The target was a bacterial ATP phosphoribosyltransferase from Pseudomonadota, the enzyme that begins histidine biosynthesis. Its site was a largely hydrophobic surface formed by strands, neighbouring helices and loops.

Target sequence: MRASDVPTYVEHGAADFGVAGKDVLLEHGANHVYELLDLKIAQCKLMTAGVKDAPLPNRRLRIATKYVNVARAYFASQGQQVDVIKLYGSMELAPLVSLGDLIVDVVDTGNTLRANGLEARDHICDVSSRLIVNQVSYKRKFALLEPILDSFKNSIANA

The starting design, a 63-residue minibinder: SYKIIYKNIVKYFGIKPEDHPEAKKILEEMKKIKDITNEEANEFIGKYLHFILRLKGFNELIM

The two are predicted to dock like this:
Amino acid sequence: MRASDVPTYVEHGAADFGVAGKDVLLEHGANHVYELLDLKIAQCKLMTAGVKDAPLPNRRLRIATKYVNVARAYFASQGQQVDVIKLYGSMELAPLVSLGDLIVDVVDTGNTLRANGLEARDHICDVSSRLIVNQVSYKRKFALLEPILDSFKNSIANA
Amino acid sequence: SYKIIYKNIVKYFGIKPEDHPEAKKILEEMKKIKDITNEEANEFIGKYLHFILRLKGFNELIM
């Protein structure tokens, strides 16, 4: 099973629980899923990025990203309407000249951005692995889940 | 790298993957990948969590 499909499987009850990155969860918008724990693993950041030193145009911005919902929500929170152009992978950074004014992507070290002549600009949110559970499954199986989750919370807190 | 995931699995889940055949298999799969993406990392962490829950007797949750 692909990691990007995990929230869909959990939301519809095909799986009781799963692990997905916060970036995947934010983009999916899983309303029927509880995010139970931040596992604090696989840490990175969702950021905007643009061509190094390039000024933004005085028109409606075009945002090239696979994170369409994240981008729309972020720019709306900044009081901006934008046009979003869907991409299907992070390796799409090279076409910025022809496809958009900014991208939205996950950034760890920034090496991929720099290799492509880009710079990170705005910080959108911190990303890490999250434990998620189907809301119905959680309510139905709570007595089984509670002691296990308490054990994991204690282990994570002591880290 | 797989070493960061390994360290966190030992620390947070309290197991040594080498001591359990299922977890050892996951570890060997991780070692084959030069640069683990965050997506791959989440898949591996999910496999470990599934194994841990089965070990703790929570057999009906499947990812």

All structures and binding outcomes here were predicted, and none were measured. Each design was made from the best one so far, called the template, and compared with it.

For A41S+L49K+K56L, predicted binding weakened relative to the template. Binder L49 had rested against target F17 and F152, while A41 and K56 only grazed the target. The variant could not be placed confidently. Putting a charged lysine between aromatic rings was a plausible cause, though that replacement was never tested alone.

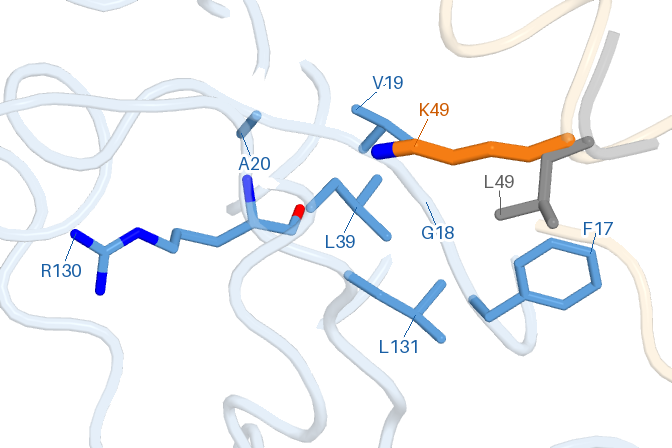
L49K overlaid on the template's pose near target F17 and V19, with the old side chain gray, the new one orange and the target's residues blue. These views use one predicted model apiece and draw its polar contacts as dashes; some don't hold up in repeat predictions, and the text doesn't count them.

Binding was modelled for N8L+I45V+G46K, which hurt it. Binder N8 and I45 had both met target I41, and I45 and G46 lay by target V19. No reliable pose remained. Valine may have left a gap, or lysine may have crowded the space beside the former glycine.

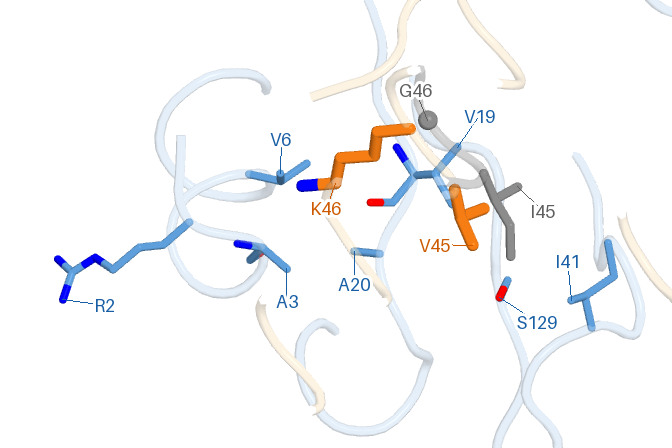
I45V+G46K overlaid on the template's pose near target V19 and I41.

The F13I+E39F+E43A variant underperformed the template in predicted binding. Binder F13 had touched target F152, while E39 and E43 lay against target A3, with E43 hydrogen-bonding to its backbone. The new pose was uncertain, but losing either the aromatic contact or that bond could have mattered.

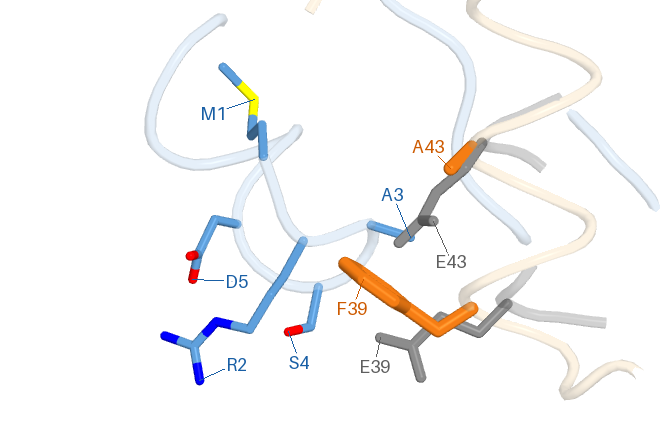
E39F+E43A overlaid on the template's pose near target A3 and S4.

N42F seemed to hurt predicted binding. Binder N42 had sat against target V19 and hydrogen-bonded to S129. Phenylalanine could not make that bond and was probably too bulky, and no convincing complex emerged.

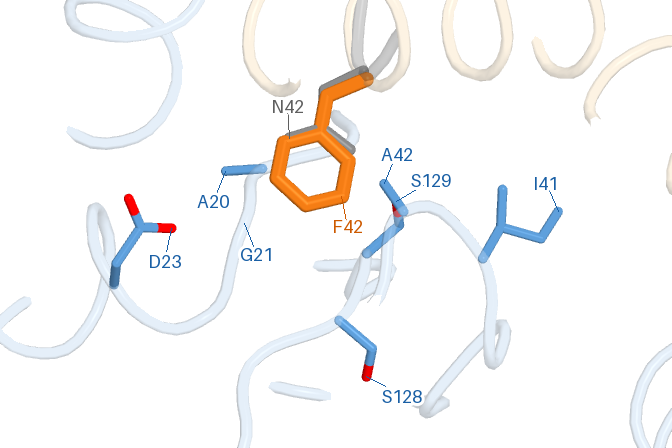
N42F overlaid on the template's pose near target G21 and S129.

With F58M, computed binding was essentially unchanged. F58, in the binder's tail, had covered target L144 and I148. Methionine kept only I148, while binder L61 picked up target K141. A flexible hydrophobic side chain apparently sufficed, but the template kept F58.

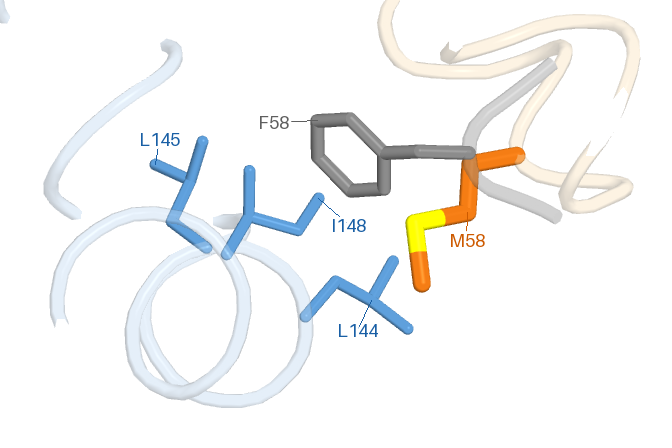
F58M beside target L144 and I148.

Binding was modelled for N42D, which neither helped nor hurt appreciably. Aspartate kept the contacts with target V19 and S129, touched A20 and hydrogen-bonded to the backbone of G21. Its close resemblance to asparagine probably let it fit, though the cost of burying a charge may have offset the gains. N42 stayed.

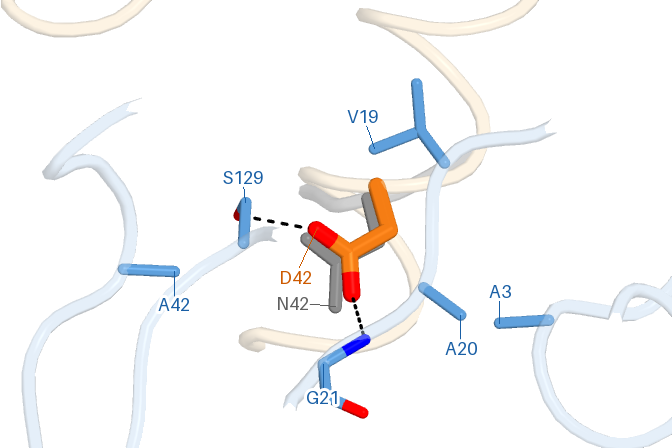
N42D among target V19, A20, G21 and S129.

The N38E+N42E+I45L variant's predicted binding fell short of the template's. Binder N38 had only brushed target A42 and C44, whereas N42 and I45 both sat against target V19. Without a dependable pose, the effects of added charge and altered shape could not be separated.

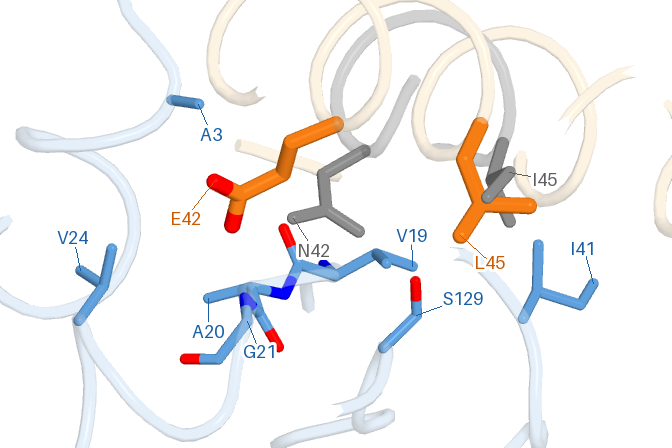
N42E+I45L overlaid on the template's pose near target V19, I41 and S129.

Y12E+F58I+L61M appeared to harm computed binding. Binder Y12 had lain against target I41, I156 and A159, F58 against L144 and I148, and L61 against D16, F17 and L145. The variant's placement was unresolved. Glutamate on a nonpolar patch was a likely liability, although the tail replacements could have contributed.

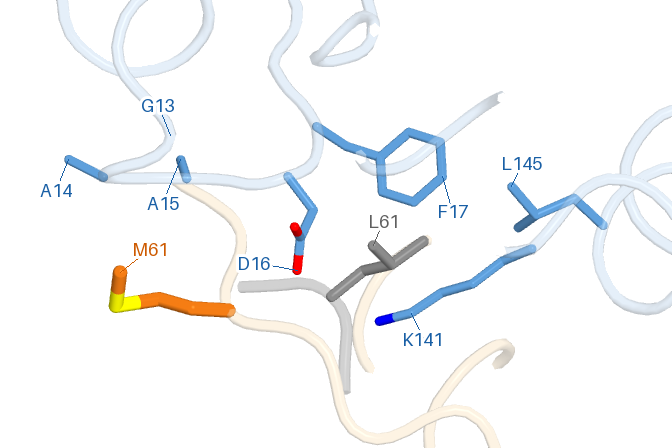
L61M near target D16, F17 and L145.

For N42W, the prediction was again weaker binding, with no trustworthy pose. As with phenylalanine, a large ring probably could not fit where the binder's asparagine had bonded to target S129.

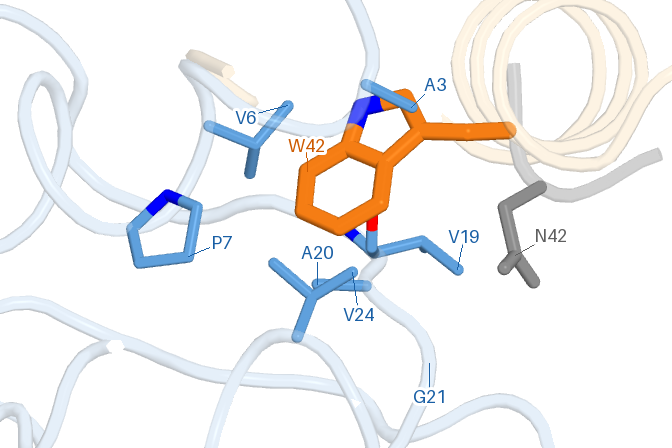
N42W overlaid on the template's pose near target V19, A20 and G21.

Binding was computed for E39K, which reduced it. Binder E39 had touched target A3, and the variant had no well-defined pose. Charge reversal may have been unfavorable near target R2, but the old contact alone did not explain the loss.

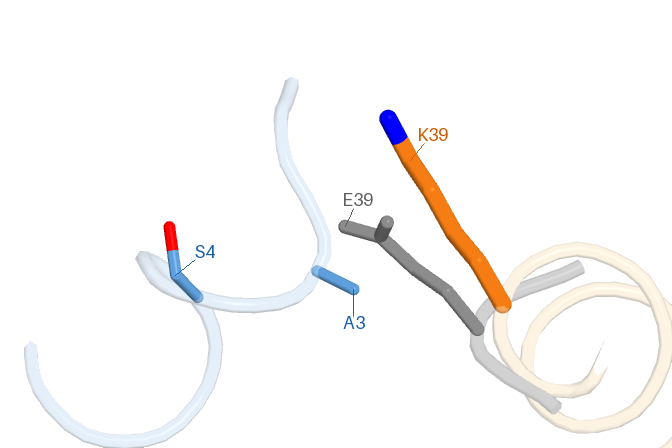
E39K beside target A3 and S4.

The K11Y variant trailed the template in predicted binding. Binder K11 had contacted only A159, at the end of the target chain. That peripheral contact gave little clue as to why tyrosine left the complex uncertain.

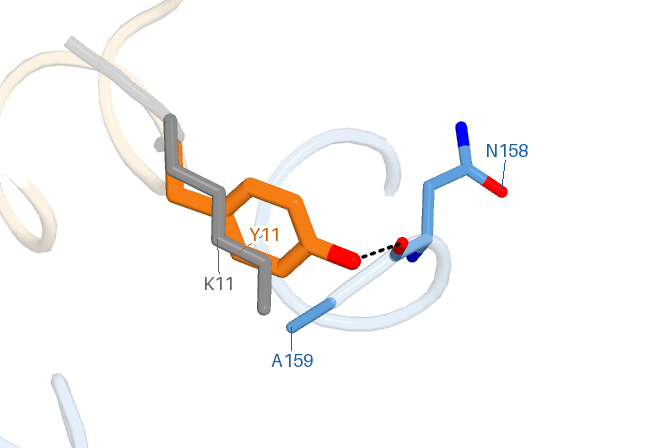
K11Y beside target N158 and A159.

N42Q seemed to impair modelled binding and gave no reliable pose. Glutamine kept the binder's amide group but added a methylene, suggesting that the bond to target S129 depended on reach as well as chemistry.

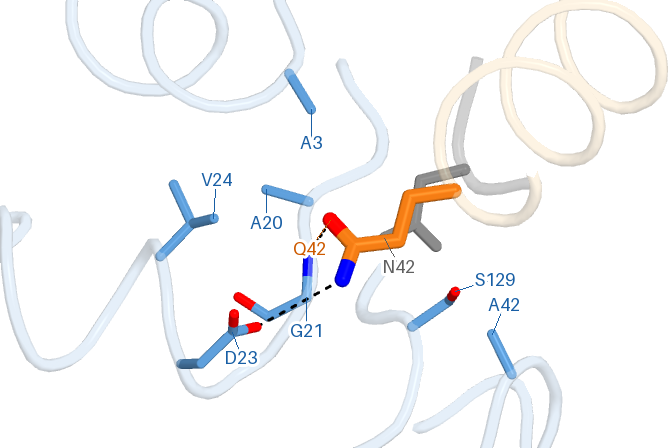
N42Q near target G21, D23 and S129.

With N42E, predicted binding weakened relative to the template, and the binder could not be located confidently. Aspartate had been tolerated with the same charge, so excess length beside target V19 and S129 was the likelier problem.

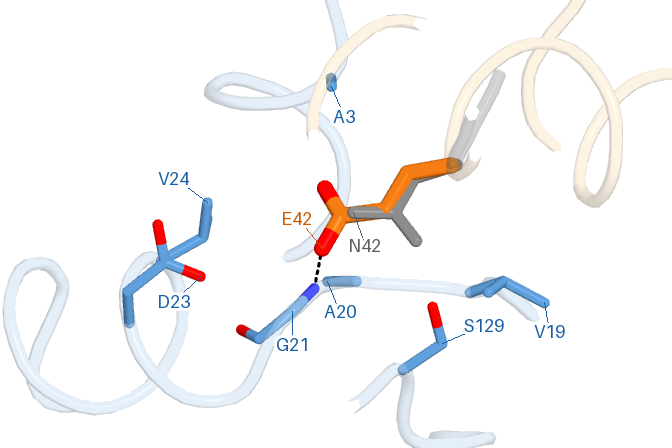
N42E near target V19, D23 and S129.

Binding was modelled for A41Y, which worsened it. Binder A41 had just reached target A42. Tyrosine's rigid ring may have been hard to accommodate beside that loop, although there was no credible pose to confirm it.

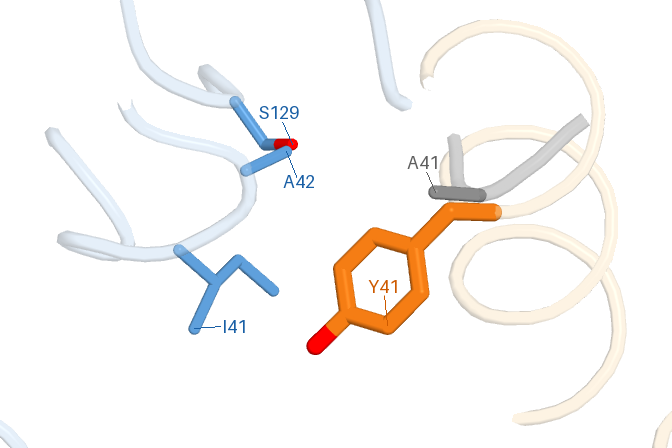
A41Y near target I41, A42 and S129.

The N8S+A41K+L61F variant roughly paralleled the template in predicted binding and was not kept. The shorter binder S8 nearly lost touch with target I41, while K41 settled against target A42. Binder F61 retained leucine's partners and added target K141 and L144. Gains and losses may have cancelled.

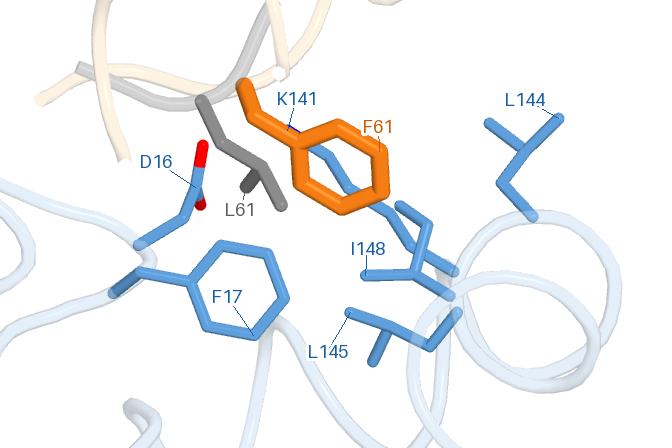
L61F, from the combined replacement, near target F17, K141, L144 and L145.

L61F alone seemed to help predicted binding and became the template. The ring lay against target F17, K141 and L145, giving up D16, and elsewhere binder Y12 gained a hydrogen bond to the backbone of target L39. The larger side chain may have filled its hydrophobic patch better. The comparison also suggested that N8S, A41K or both had masked a benefit.

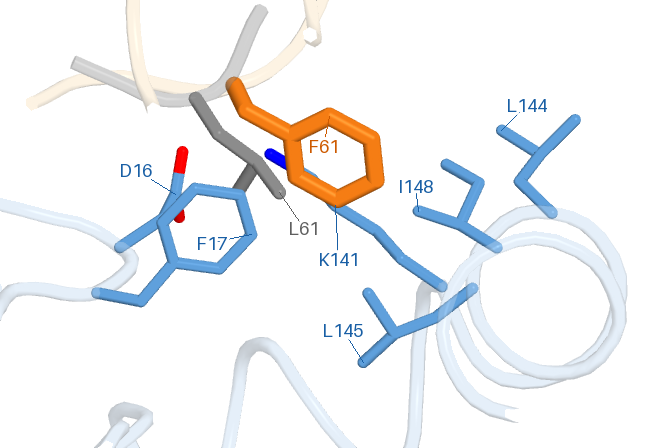
L61F near target F17, K141 and L145.

For Y12I+I52Y+F61L, predicted binding improved greatly, and all these replacements were carried forward. Binder I12 lost tyrosine's hydrogen bond to target L39 but nestled among L39, I41, F152 and I156, keeping its backbone bond to S155. Binder Y52 leaned on target F152, which I52 had only skimmed in the template. The restored L61 met target F17, K141, L144 and L145. Meanwhile, binder N42 lost contact with target A20, and binder L53 with target I148.

Better packing around target F152 was a reasonable explanation, but no single replacement could take the credit. The gain did show that a design could rank well without F61.

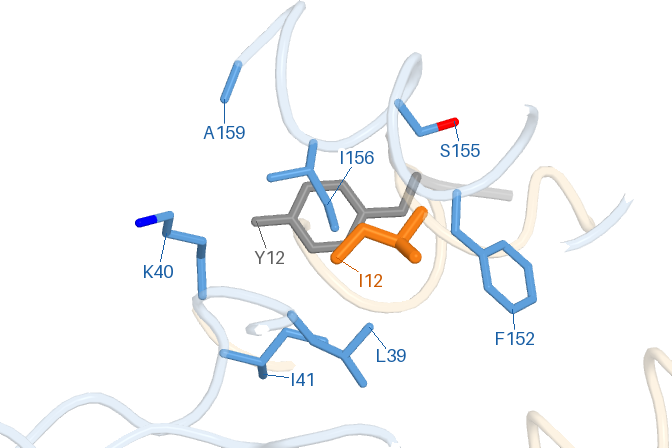
Y12I among target L39, I41, F152 and I156.

Binding was computed for N38I, which helped it, and the replacement was kept. In the template, binder N38 had touched target A42 and hydrogen-bonded to its backbone. Isoleucine traded that bond for nonpolar contact with both A42 and C44, which may have suited these small residues better. Elsewhere, binder I9, I12 and L49 gained contacts with target I41, S155 and F17, respectively. Binder I12 lost target L39, and binder E39 lost both its contact with target A3 and a salt bridge to target K66.

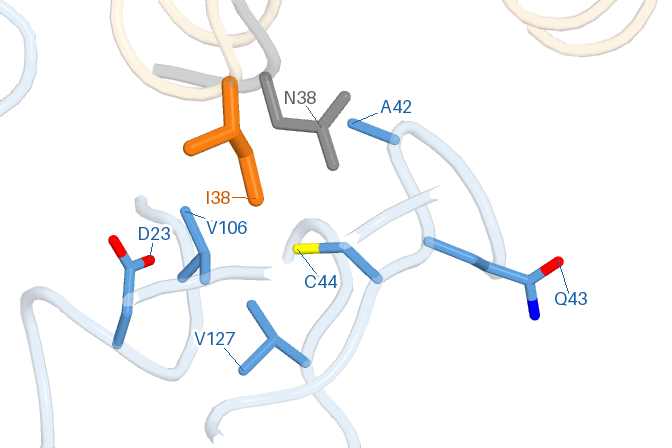
N38I near target A42, C44, V106 and V127.

This design was the best overall. It differed from the start by Y12I+N38I+I52Y, had a confidently modelled interface and was predicted to bind far better.

Final sequence: SYKIIYKNIVKIFGIKPEDHPEAKKILEEMKKIKDITIEEANEFIGKYLHFYLRLKGFNELIM

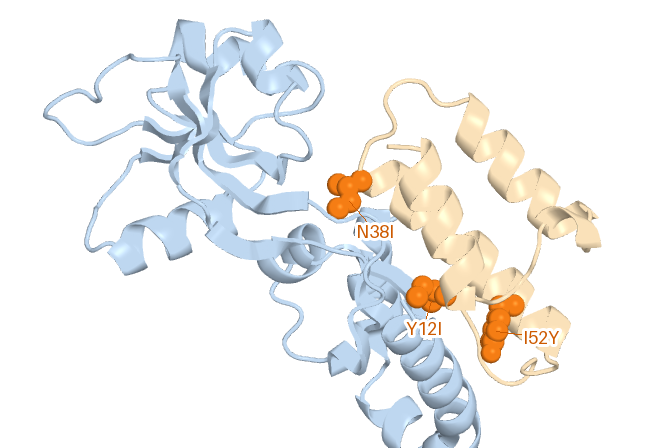
The final complex, with the target pale blue, the binder pale orange and the side chains changed by Y12I+N38I+I52Y as orange spheres.

The predictions favored a broad hydrophobic face on the binder: I9, I12 and I45 around target I41, I12, F13, L49 and Y52 around target F152, and L49 and L53 on target F17. Isoleucine at binder position 38 extended that face to target A42 and C44. In the tail, phenylalanine or methionine at 58 and leucine or phenylalanine at 61 suited the target helix bearing L144, L145 and I148, while the backbone of binder I62 hydrogen-bonded to target D16 and F17.

Among the polar positions, the predictions favored a short asparagine or aspartate at binder position 42 to meet target S129, and penalized every longer or aromatic side chain tried there. The best design also kept binder E39 and E43, bonded to target S4 and the backbone of A3. The other single replacements to avoid were E39K, K11Y and A41Y. Charges at binder positions 12, 46 and 49 looked unfavorable too, although that evidence came only from combined replacements.